The target is a DUF1987 domain-containing protein from Acanthopleuribacteraceae, possibly one domain of a longer chain. The site is a largely helical surface, rich in acidic side chains, with a few hydrophobic and small polar residues among them.

Target sequence: MQKLELAKTVDTPQVSFDPTNGQFHVEGESYPENALDFYGPVFESLNQYIEMTNGPITAHFKLSYFNSSSSKCLLDIFDILEAFHSVGGKVTVNWYYQVEDEDIKESGEDFADDLSLNFSLVSFE

Starting binder, a 92-residue minibinder: MSMKEKKKLARDILGTLMLLAQQLGRIYEKDPEAADELKNAIKEQAEKTKKFIEKEPIESDMIAQMLIDVKEELEKYEEKKKEAEKKGGKKQ

Computed backbone of the complex, before any changes:
Amino acid sequence: MQKLELAKTVDTPQVSFDPTNGQFHVEGESYPENALDFYGPVFESLNQYIEMTNGPITAHFKLSYFNSSSSKCLLDIFDILEAFHSVGGKVTVNWYYQVEDEDIKESGEDFADDLSLNFSLVSFE
Amino acid sequence: MSMKEKKKLARDILGTLMLLAQQLGRIYEKDPEAADELKNAIKEQAEKTKKFIEKEPIESDMIAQMLIDVKEELEKYEEKKKEAEKKGGKKQ
């Protein structure tokens, strides 16, 4: 499996997934004009890793802004991770928010509400 | 239905509608009538979902913003369609 590397742009976050250690990162702002085009490769990389390697996944989300289509793609990522967890997969999600950013904090709380996997809200600054 | 289940359902529906709305321009290129039918279906379902959450209000800024975003994406589609019709003119 190849490492996923998507560089940050003005409207898309930096995304990386290292299949050698299961480290998954999403950082920045997300408002692509076509969210499925941007996130499609992300879904594929996670699904392929789960199917072929079945190793642990540690996910880090450090988003300062995301729109509704990105929210749905994040939900789809969490559905992939939750399904993996439900069959015994080792999954940890860290959701980072600036301490003063109530909107990002609340979004993390909303996502966590639907999940049984290990989901941590991590304040910074 | 629990408030948690209601919130999850609303979020799933609106998120799906938003992803579909983003595809309208691409669908229009292949089949303008199918794009318009889908746009109308998205609008109708968004209104149904809005009424569903208003019956027993869901306190979620995410869901409220998703309703707005679906409406705005449909408006973007209509504006692009108007511009395309002006440039190409209608044949028929």

The binder's first helix runs from target Asp110, Asp113 and Asp114, past Leu75 and Lys72, to the stretch from Glu33 to Asp37. Its third helix lies by target Ser68, Asp103 and Ser107. All structures and binding outcomes here come from computational prediction, and none has been tested experimentally. Each mutant is made from the best binder so far, called the reference, and compared with it.

## Mutant 1

Lys7Leu with Leu19Glu is predicted to impair binding severely. No reliable pose emerges, so we can only reason from the old contacts. Leucine cannot keep Lys7's salt bridge to target Asp110, and glutamate brings a charge to where Leu19 rests against target Leu36, Ser69 and Lys72.

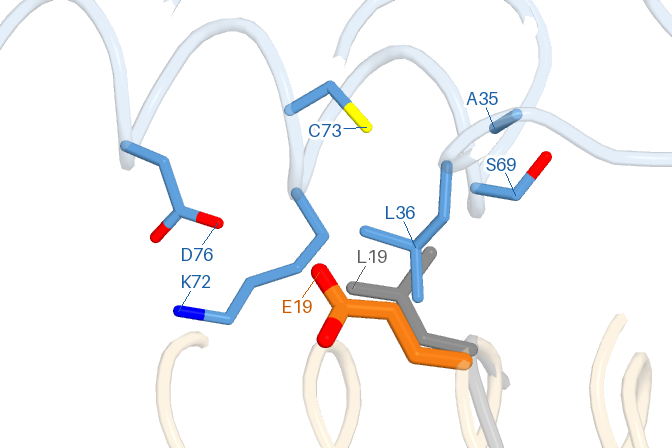
Leu19Glu overlaid on the reference pose near target Leu36, Ser69 and Lys72, with the old side chain gray, the new one orange and target residues blue. In every panel, a dashed line is a polar contact in that particular model; a bond that most other predictions lack is treated as absent in the text.

## Mutant 2

Together, Lys8Arg and Asp69His are predicted to impair binding sharply. Arg8 still lies against target Asp114, and His69 keeps the hydrogen bond to target Ser68, so the contacts leave the drop unexplained.

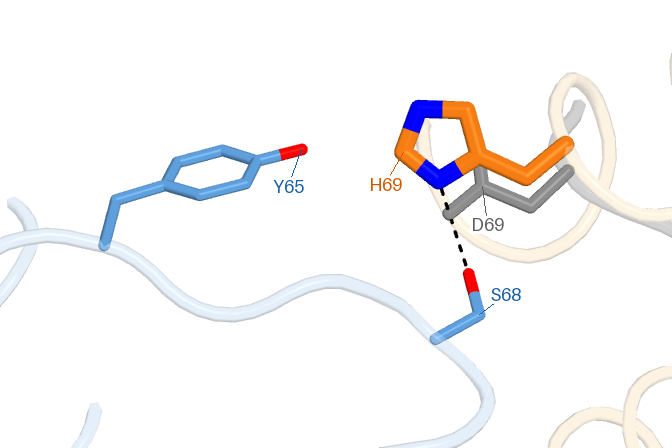
Asp69His beside target Tyr65 and Ser68.

## Mutant 3

Combining Lys8Val, Thr16Leu and Asp69Asn greatly impairs predicted binding, and the pose becomes uncertain. Valine removes a positive charge beside target Asp114, leucine enlarges a residue that only grazed target Lys72, and asparagine neutralizes the partner of target Ser68. Their effects cannot be separated.

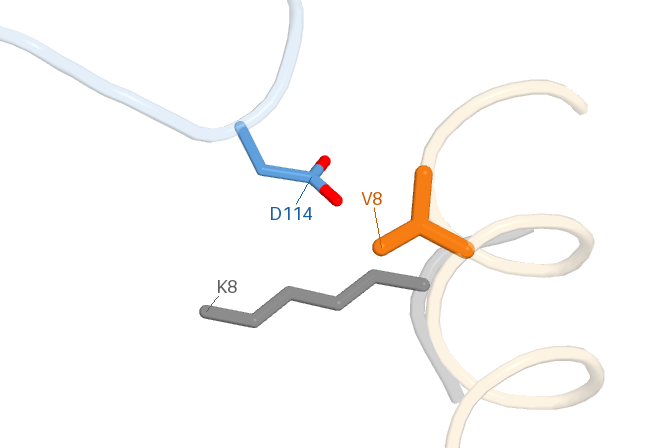
Lys8Val near target Asp114, overlaid on the reference pose.

## Mutant 4

Lys8Gly plus Leu19Met is predicted to impair binding heavily. The model cannot place the binder with confidence. Glycine gives up the side chain facing target Asp114 and tends to destabilize helices, while methionine may fit against target Leu36 less well than branched leucine.

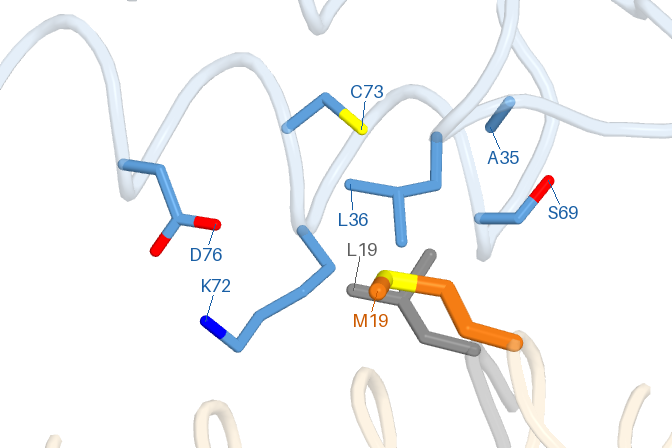
Leu19Met near target Leu36, Ser69 and Lys72.

## Mutant 5

With Gln23Arg and Met62Val, predicted binding is badly impaired. There is no dependable pose. Arginine may disturb the hydrogen bond Gln23 makes to target Asn34, and valine may be too short to reach target Ser107 as Met62 does.

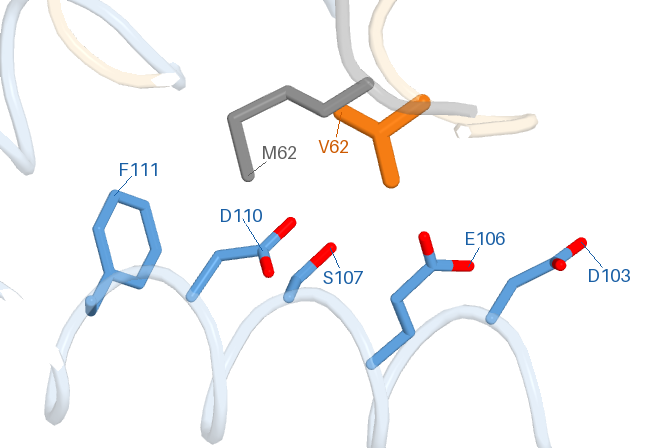
Met62Val facing target Ser107, Asp110 and Phe111.

## Mutant 6

Ser60Lys and Asp69Pro are predicted to impair binding severely, leaving the pose unresolved. The binder's loop residue Ser60 has no stable target contact to lose. Proline is the likelier culprit, since it cannot hydrogen bond to target Ser68 and would strain the third helix.

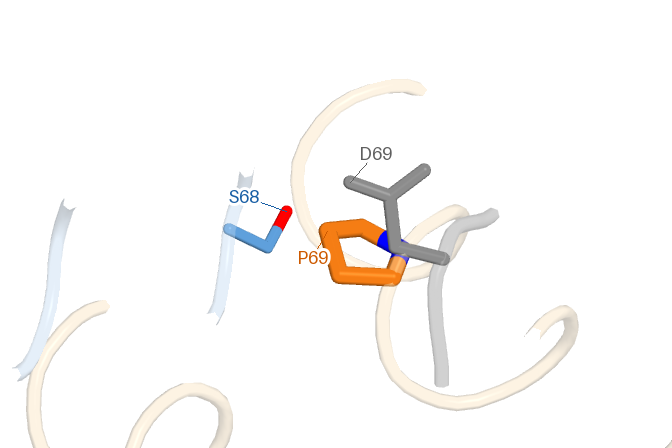
Asp69Pro near target Ser68, overlaid on the reference pose.

## Mutant 7

Pairing Gly15Tyr with Leu19Ala greatly impairs predicted binding. No trustworthy pose results. Gly15 just brushes target Lys72 and may have no room for a ring, while alanine removes most of the surface that Leu19 offers target Leu36, Ser69 and Lys72.

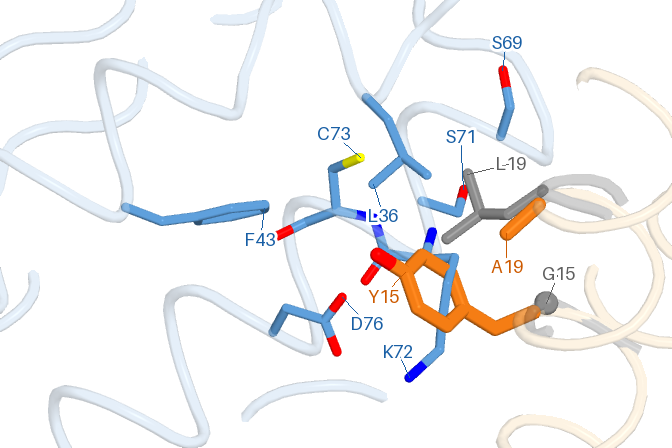
Leu19Ala and Gly15Tyr near target Leu36, Ser69 and Lys72, overlaid on the reference pose.

## Mutant 8

Gly15Tyr, Met66Thr and Asp69His together are predicted to impair binding markedly, again without a settled pose. Besides the possible crowding at binder position 15, both Met66 and Asp69 contact target Ser68 in the reference, so this mutant changes much of that serine's surroundings.

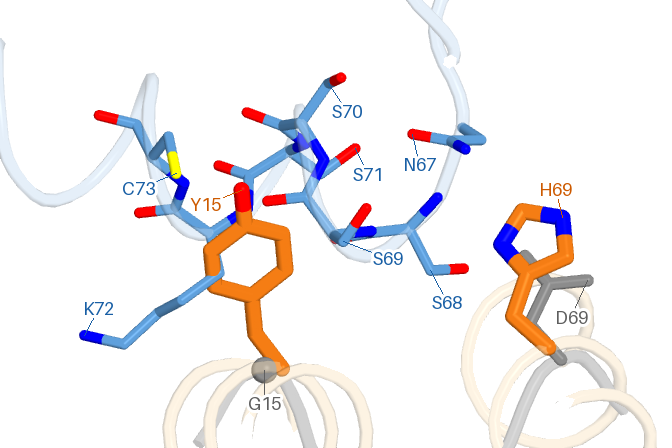
Asp69His and Gly15Tyr near target Ser68 and Lys72, overlaid on the reference pose.

## Mutant 9

Arg11Tyr with Asp61Thr is predicted to improve binding, and becomes the reference. Tyr11 gives up arginine's salt bridge to target Asp114, but keeps contact with target Leu75 and extends it to Ser71 and Phe111, a largely nonpolar patch that suits a ring. Thr61 makes no persistent contact, yet removes a negative charge close to target Asp103. Better packing, relieved repulsion or both could account for the gain.

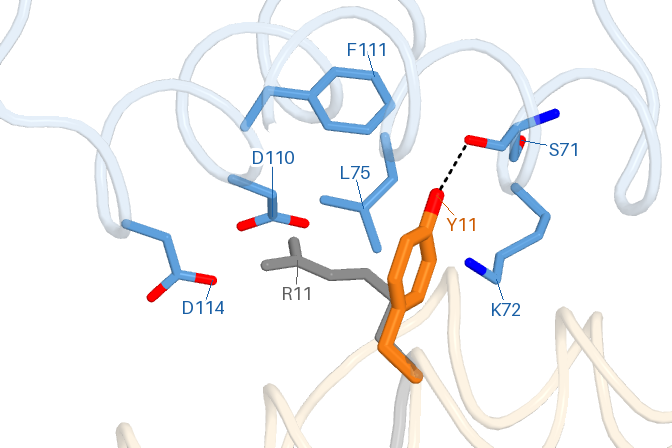
Arg11Tyr among target Ser71, Leu75, Phe111 and Asp114.

## Mutant 10

Predicted binding improves with Lys8Arg and Gln22Glu, and both are carried forward. Arg8 now lies against target Leu75 and forms salt bridges with target Asp79 and Asp114, a plausible source of the gain. Glu22 keeps the hydrogen bonds to target Ser69 and the Ala35 backbone, losing the one to the Glu33 backbone. Since Lys8Arg is tolerated here, Asp69His looks the likelier problem in mutant 2, though the background differs.

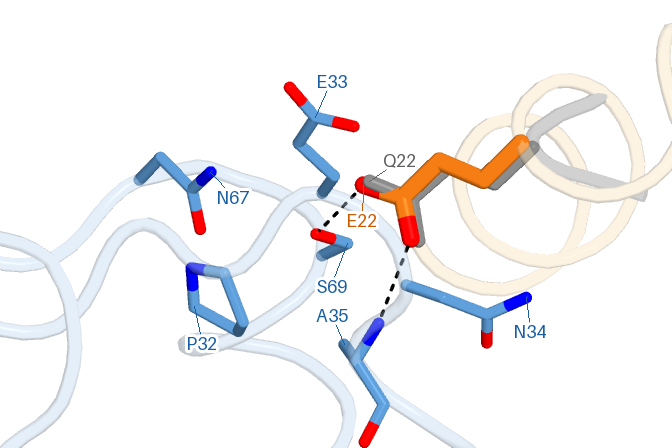
Gln22Glu beside target Glu33, Ala35 and Ser69.

## Mutant 11

Lys7Arg and Met66Phe leave predicted binding essentially unchanged, so the reference stays. Arg7 moves the salt bridge from target Asp110 to Asp113. The new phenylalanine sits against target Ser68 and Lys72, where methionine only skimmed Ser68, but binder Tyr11 loses its packing and hydrogen bond with target Ser71. These changes may cancel.

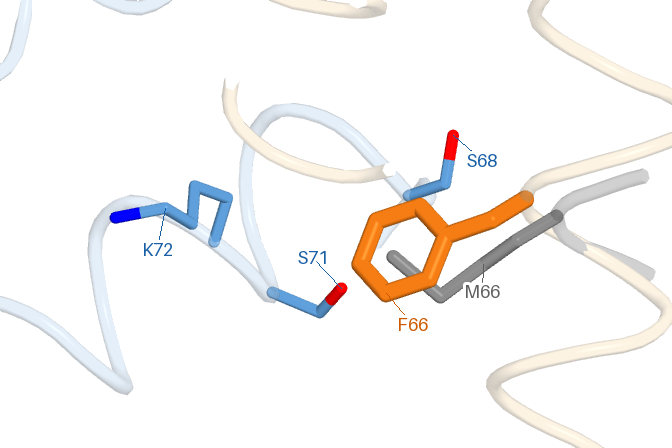
Met66Phe near target Ser68, Ser71 and Lys72.

## Mutant 12

Tyr11Leu, Leu67Val and Lys80Glu are predicted to improve binding, giving a new reference. Leu11 gives up tyrosine's contacts with target Ser71 and only grazes target Leu75, while binder positions 67 and 80 make no lasting target contact before or after. Elsewhere, binder Lys7 gains packing against target Asp110 and a salt bridge to Asp113, and binder Arg8 settles against target Asp114. The helix may seat differently, but no single mutation can take the credit.

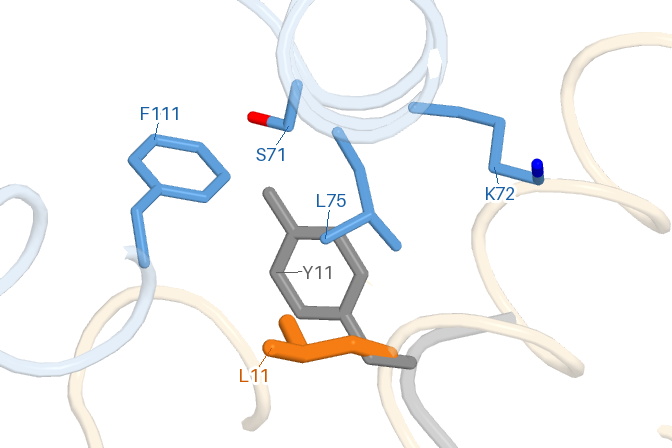
Tyr11Leu near target Ser71, Leu75 and Phe111.

## Mutant 13

Arg8Ser with Met62Trp is predicted to impair binding. Ser8 hydrogen bonds to target Asp114 but loses target Leu75 and the Asp79 salt bridge. Met62 by now nestles among target Phe66, Ser107, Asp110 and Phe111, and tryptophan trades the Phe66 and Ser107 contacts for Ser71. Binder Asp12 gains a salt bridge to target Lys72, but binder Lys7 and Ser60 lose contacts around target Asp110 and Asp113, suggesting a shifted fit.

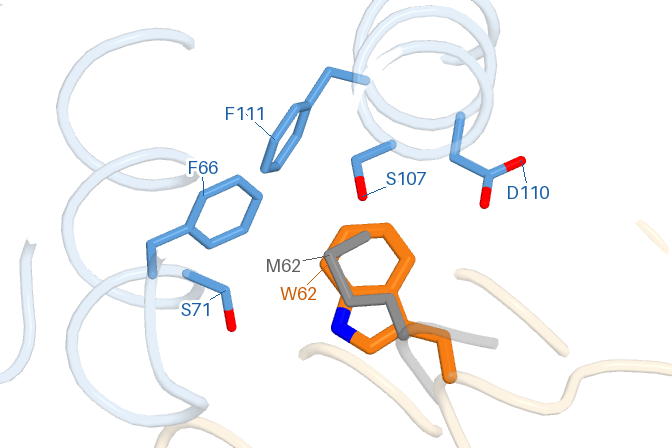
Met62Trp among target Phe66, Ser71, Ser107, Asp110 and Phe111.

## Mutant 14

Arg8Ile plus Leu19Val has little effect on predicted binding and is not kept. Ile8 retains only target Asp114, and Val19 holds target Ser69 and Lys72 but falls short of Leu36. Binder Lys7, Ser60 and Thr61 also lose polar contacts. Binder Leu11, however, now fits against target Ser71, Leu75 and Phe111, which may compensate.

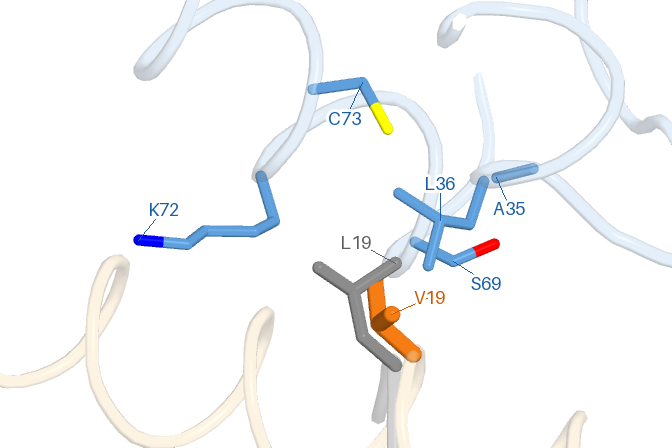
Leu19Val near target Leu36, Ser69 and Lys72.

## Mutant 15

Arg8Lys and Thr61His are predicted to improve binding, and this mutant takes over as the reference. The restored Lys8 keeps arginine's contacts and adds a salt bridge to target Asp114. Thr61 has come to hydrogen bond with target Glu106. His61 preserves that, lies against target Asp103, Glu106 and Ser107, and adds hydrogen bonds to Ser107 and the Asp103 backbone. A polar ring seems well suited to this acidic patch, though either mutation may contribute.

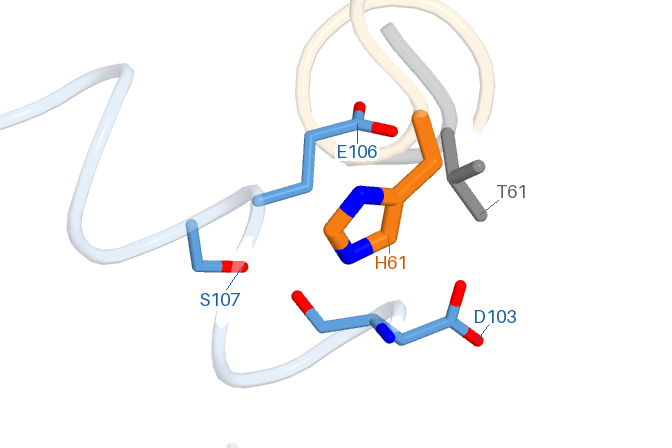
Thr61His beside target Asp103, Glu106 and Ser107.

## Mutant 16

A large impairment of binding is predicted for Lys7Arg with Asp12Ile. Arg7 keeps lysine's salt bridges to target Asp110 and Asp113. Ile12 touches target Lys72 and Leu75 only lightly and removes a like charge near target Asp79, while binder Lys4 gains contact with target Asp114. None of this explains the loss, although the tolerance of Lys7Arg in mutant 11 casts suspicion on Asp12Ile.

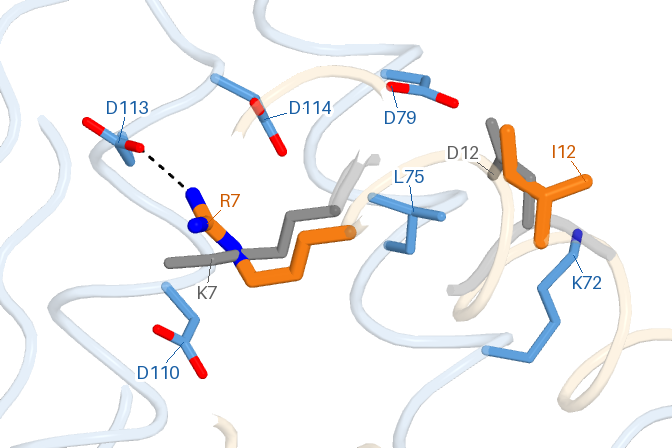
Lys7Arg and Asp12Ile near target Lys72, Leu75, Asp79, Asp110 and Asp113.

## Mutant 17

Glu22Arg and Gln65Arg strongly impair predicted binding. Arg22 abandons target Ala35 and Ser69 for the backbone of target Pro32 and Glu33, while binder position 65 remains marginal to target Ser68. Binder Gln23, Arg26 and Lys8 lose their polar links to target Asn34, Asp37 and Asp114, respectively. The longer, positive side chain at position 22 may displace the helix.

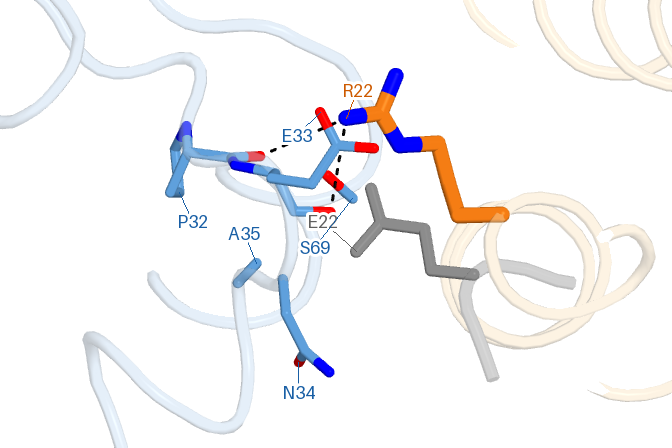
Glu22Arg near target Pro32, Glu33, Ala35 and Ser69.

## Mutant 18

Lys7Asn with Gly15Ile is predicted to impair binding severely. The model finds no convincing pose. Asparagine lacks the charge and reach to pair with target Asp110 and Asp113, and isoleucine, like tyrosine earlier, may crowd target Lys72.

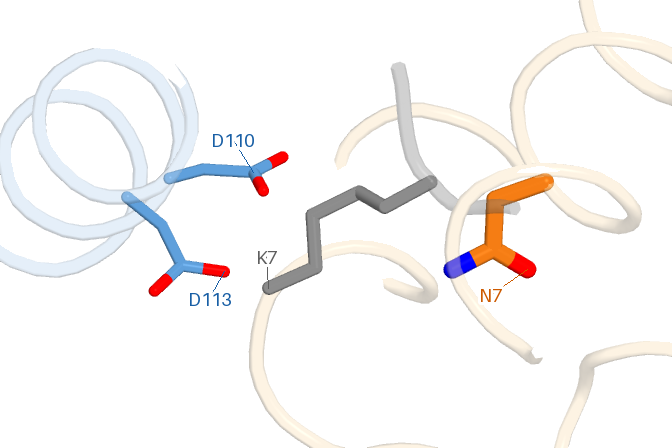
Lys7Asn near target Asp110 and Asp113.

## Mutant 19

Predicted binding is greatly impaired by Lys7Asn and Leu19His. Asn7 loses steady contact with the target, whereas His19 keeps leucine's partners and adds a hydrogen bond to the backbone of target Ser69. Binder Met66 gains contact with target Ser71, but binder Lys8, Met18 and His61 each lose an interaction. The missing charge at position 7 is a plausible cause, though histidine cannot be cleared.

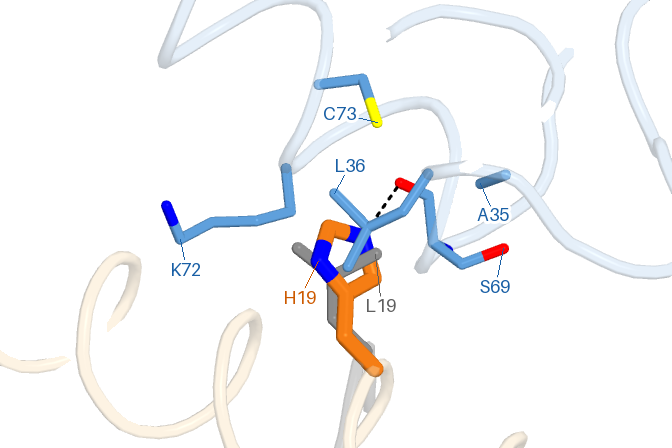
Leu19His near target Leu36, Ser69 and Lys72.

## The resulting binder

The best design overall is mutant 15: MSMKEKKKLALDILGTLMLLAEQLGRIYEKDPEAADELKNAIKEQAEKTKKFIEKEPIESHMIAQMVIDVKEELEKYEEEKKEAEKKGGKKQ

It differs from the start by Arg11Leu, Gln22Glu, Asp61His, Leu67Val and Lys80Glu. It is predicted to bind far better, with a confidently modelled interface.

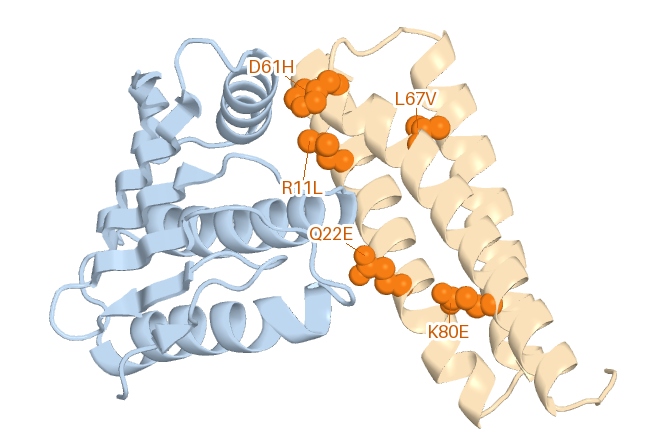
The whole final complex, with the target pale blue, the binder pale orange and side chains that differ from the start as orange spheres.

Because the mutations always come in groups, the preferences at each position are inferences. The predictions favor long, positive side chains at binder positions 7 and 8, facing target Asp110, Asp113, Asp114 and Asp79, although isoleucine at 8 is tolerated in one combination. They favor leucine at 11 near target Leu75, a branched hydrophobic residue at 19 against target Leu36, Ser69 and Lys72, and glycine at 15. At the far end of that helix, glutamate or glutamine at 22 hydrogen bonds to target Ala35 and Ser69, supported by binder Gln23 and Arg26 reaching target Asn34 and Asp37.

On the third helix, the predictions favor histidine at 61 against target Asp103, Glu106 and Ser107, methionine at 62 against target Phe66 and Phe111, and aspartate at 69 for target Ser68. They argue against neutral residues at 7, bulk at 15, arginine at 22, an acid at 61 and the replacements tried at 62 and 69. They also favor leaving binder Asp12 in place, despite the like charge of target Asp79 nearby.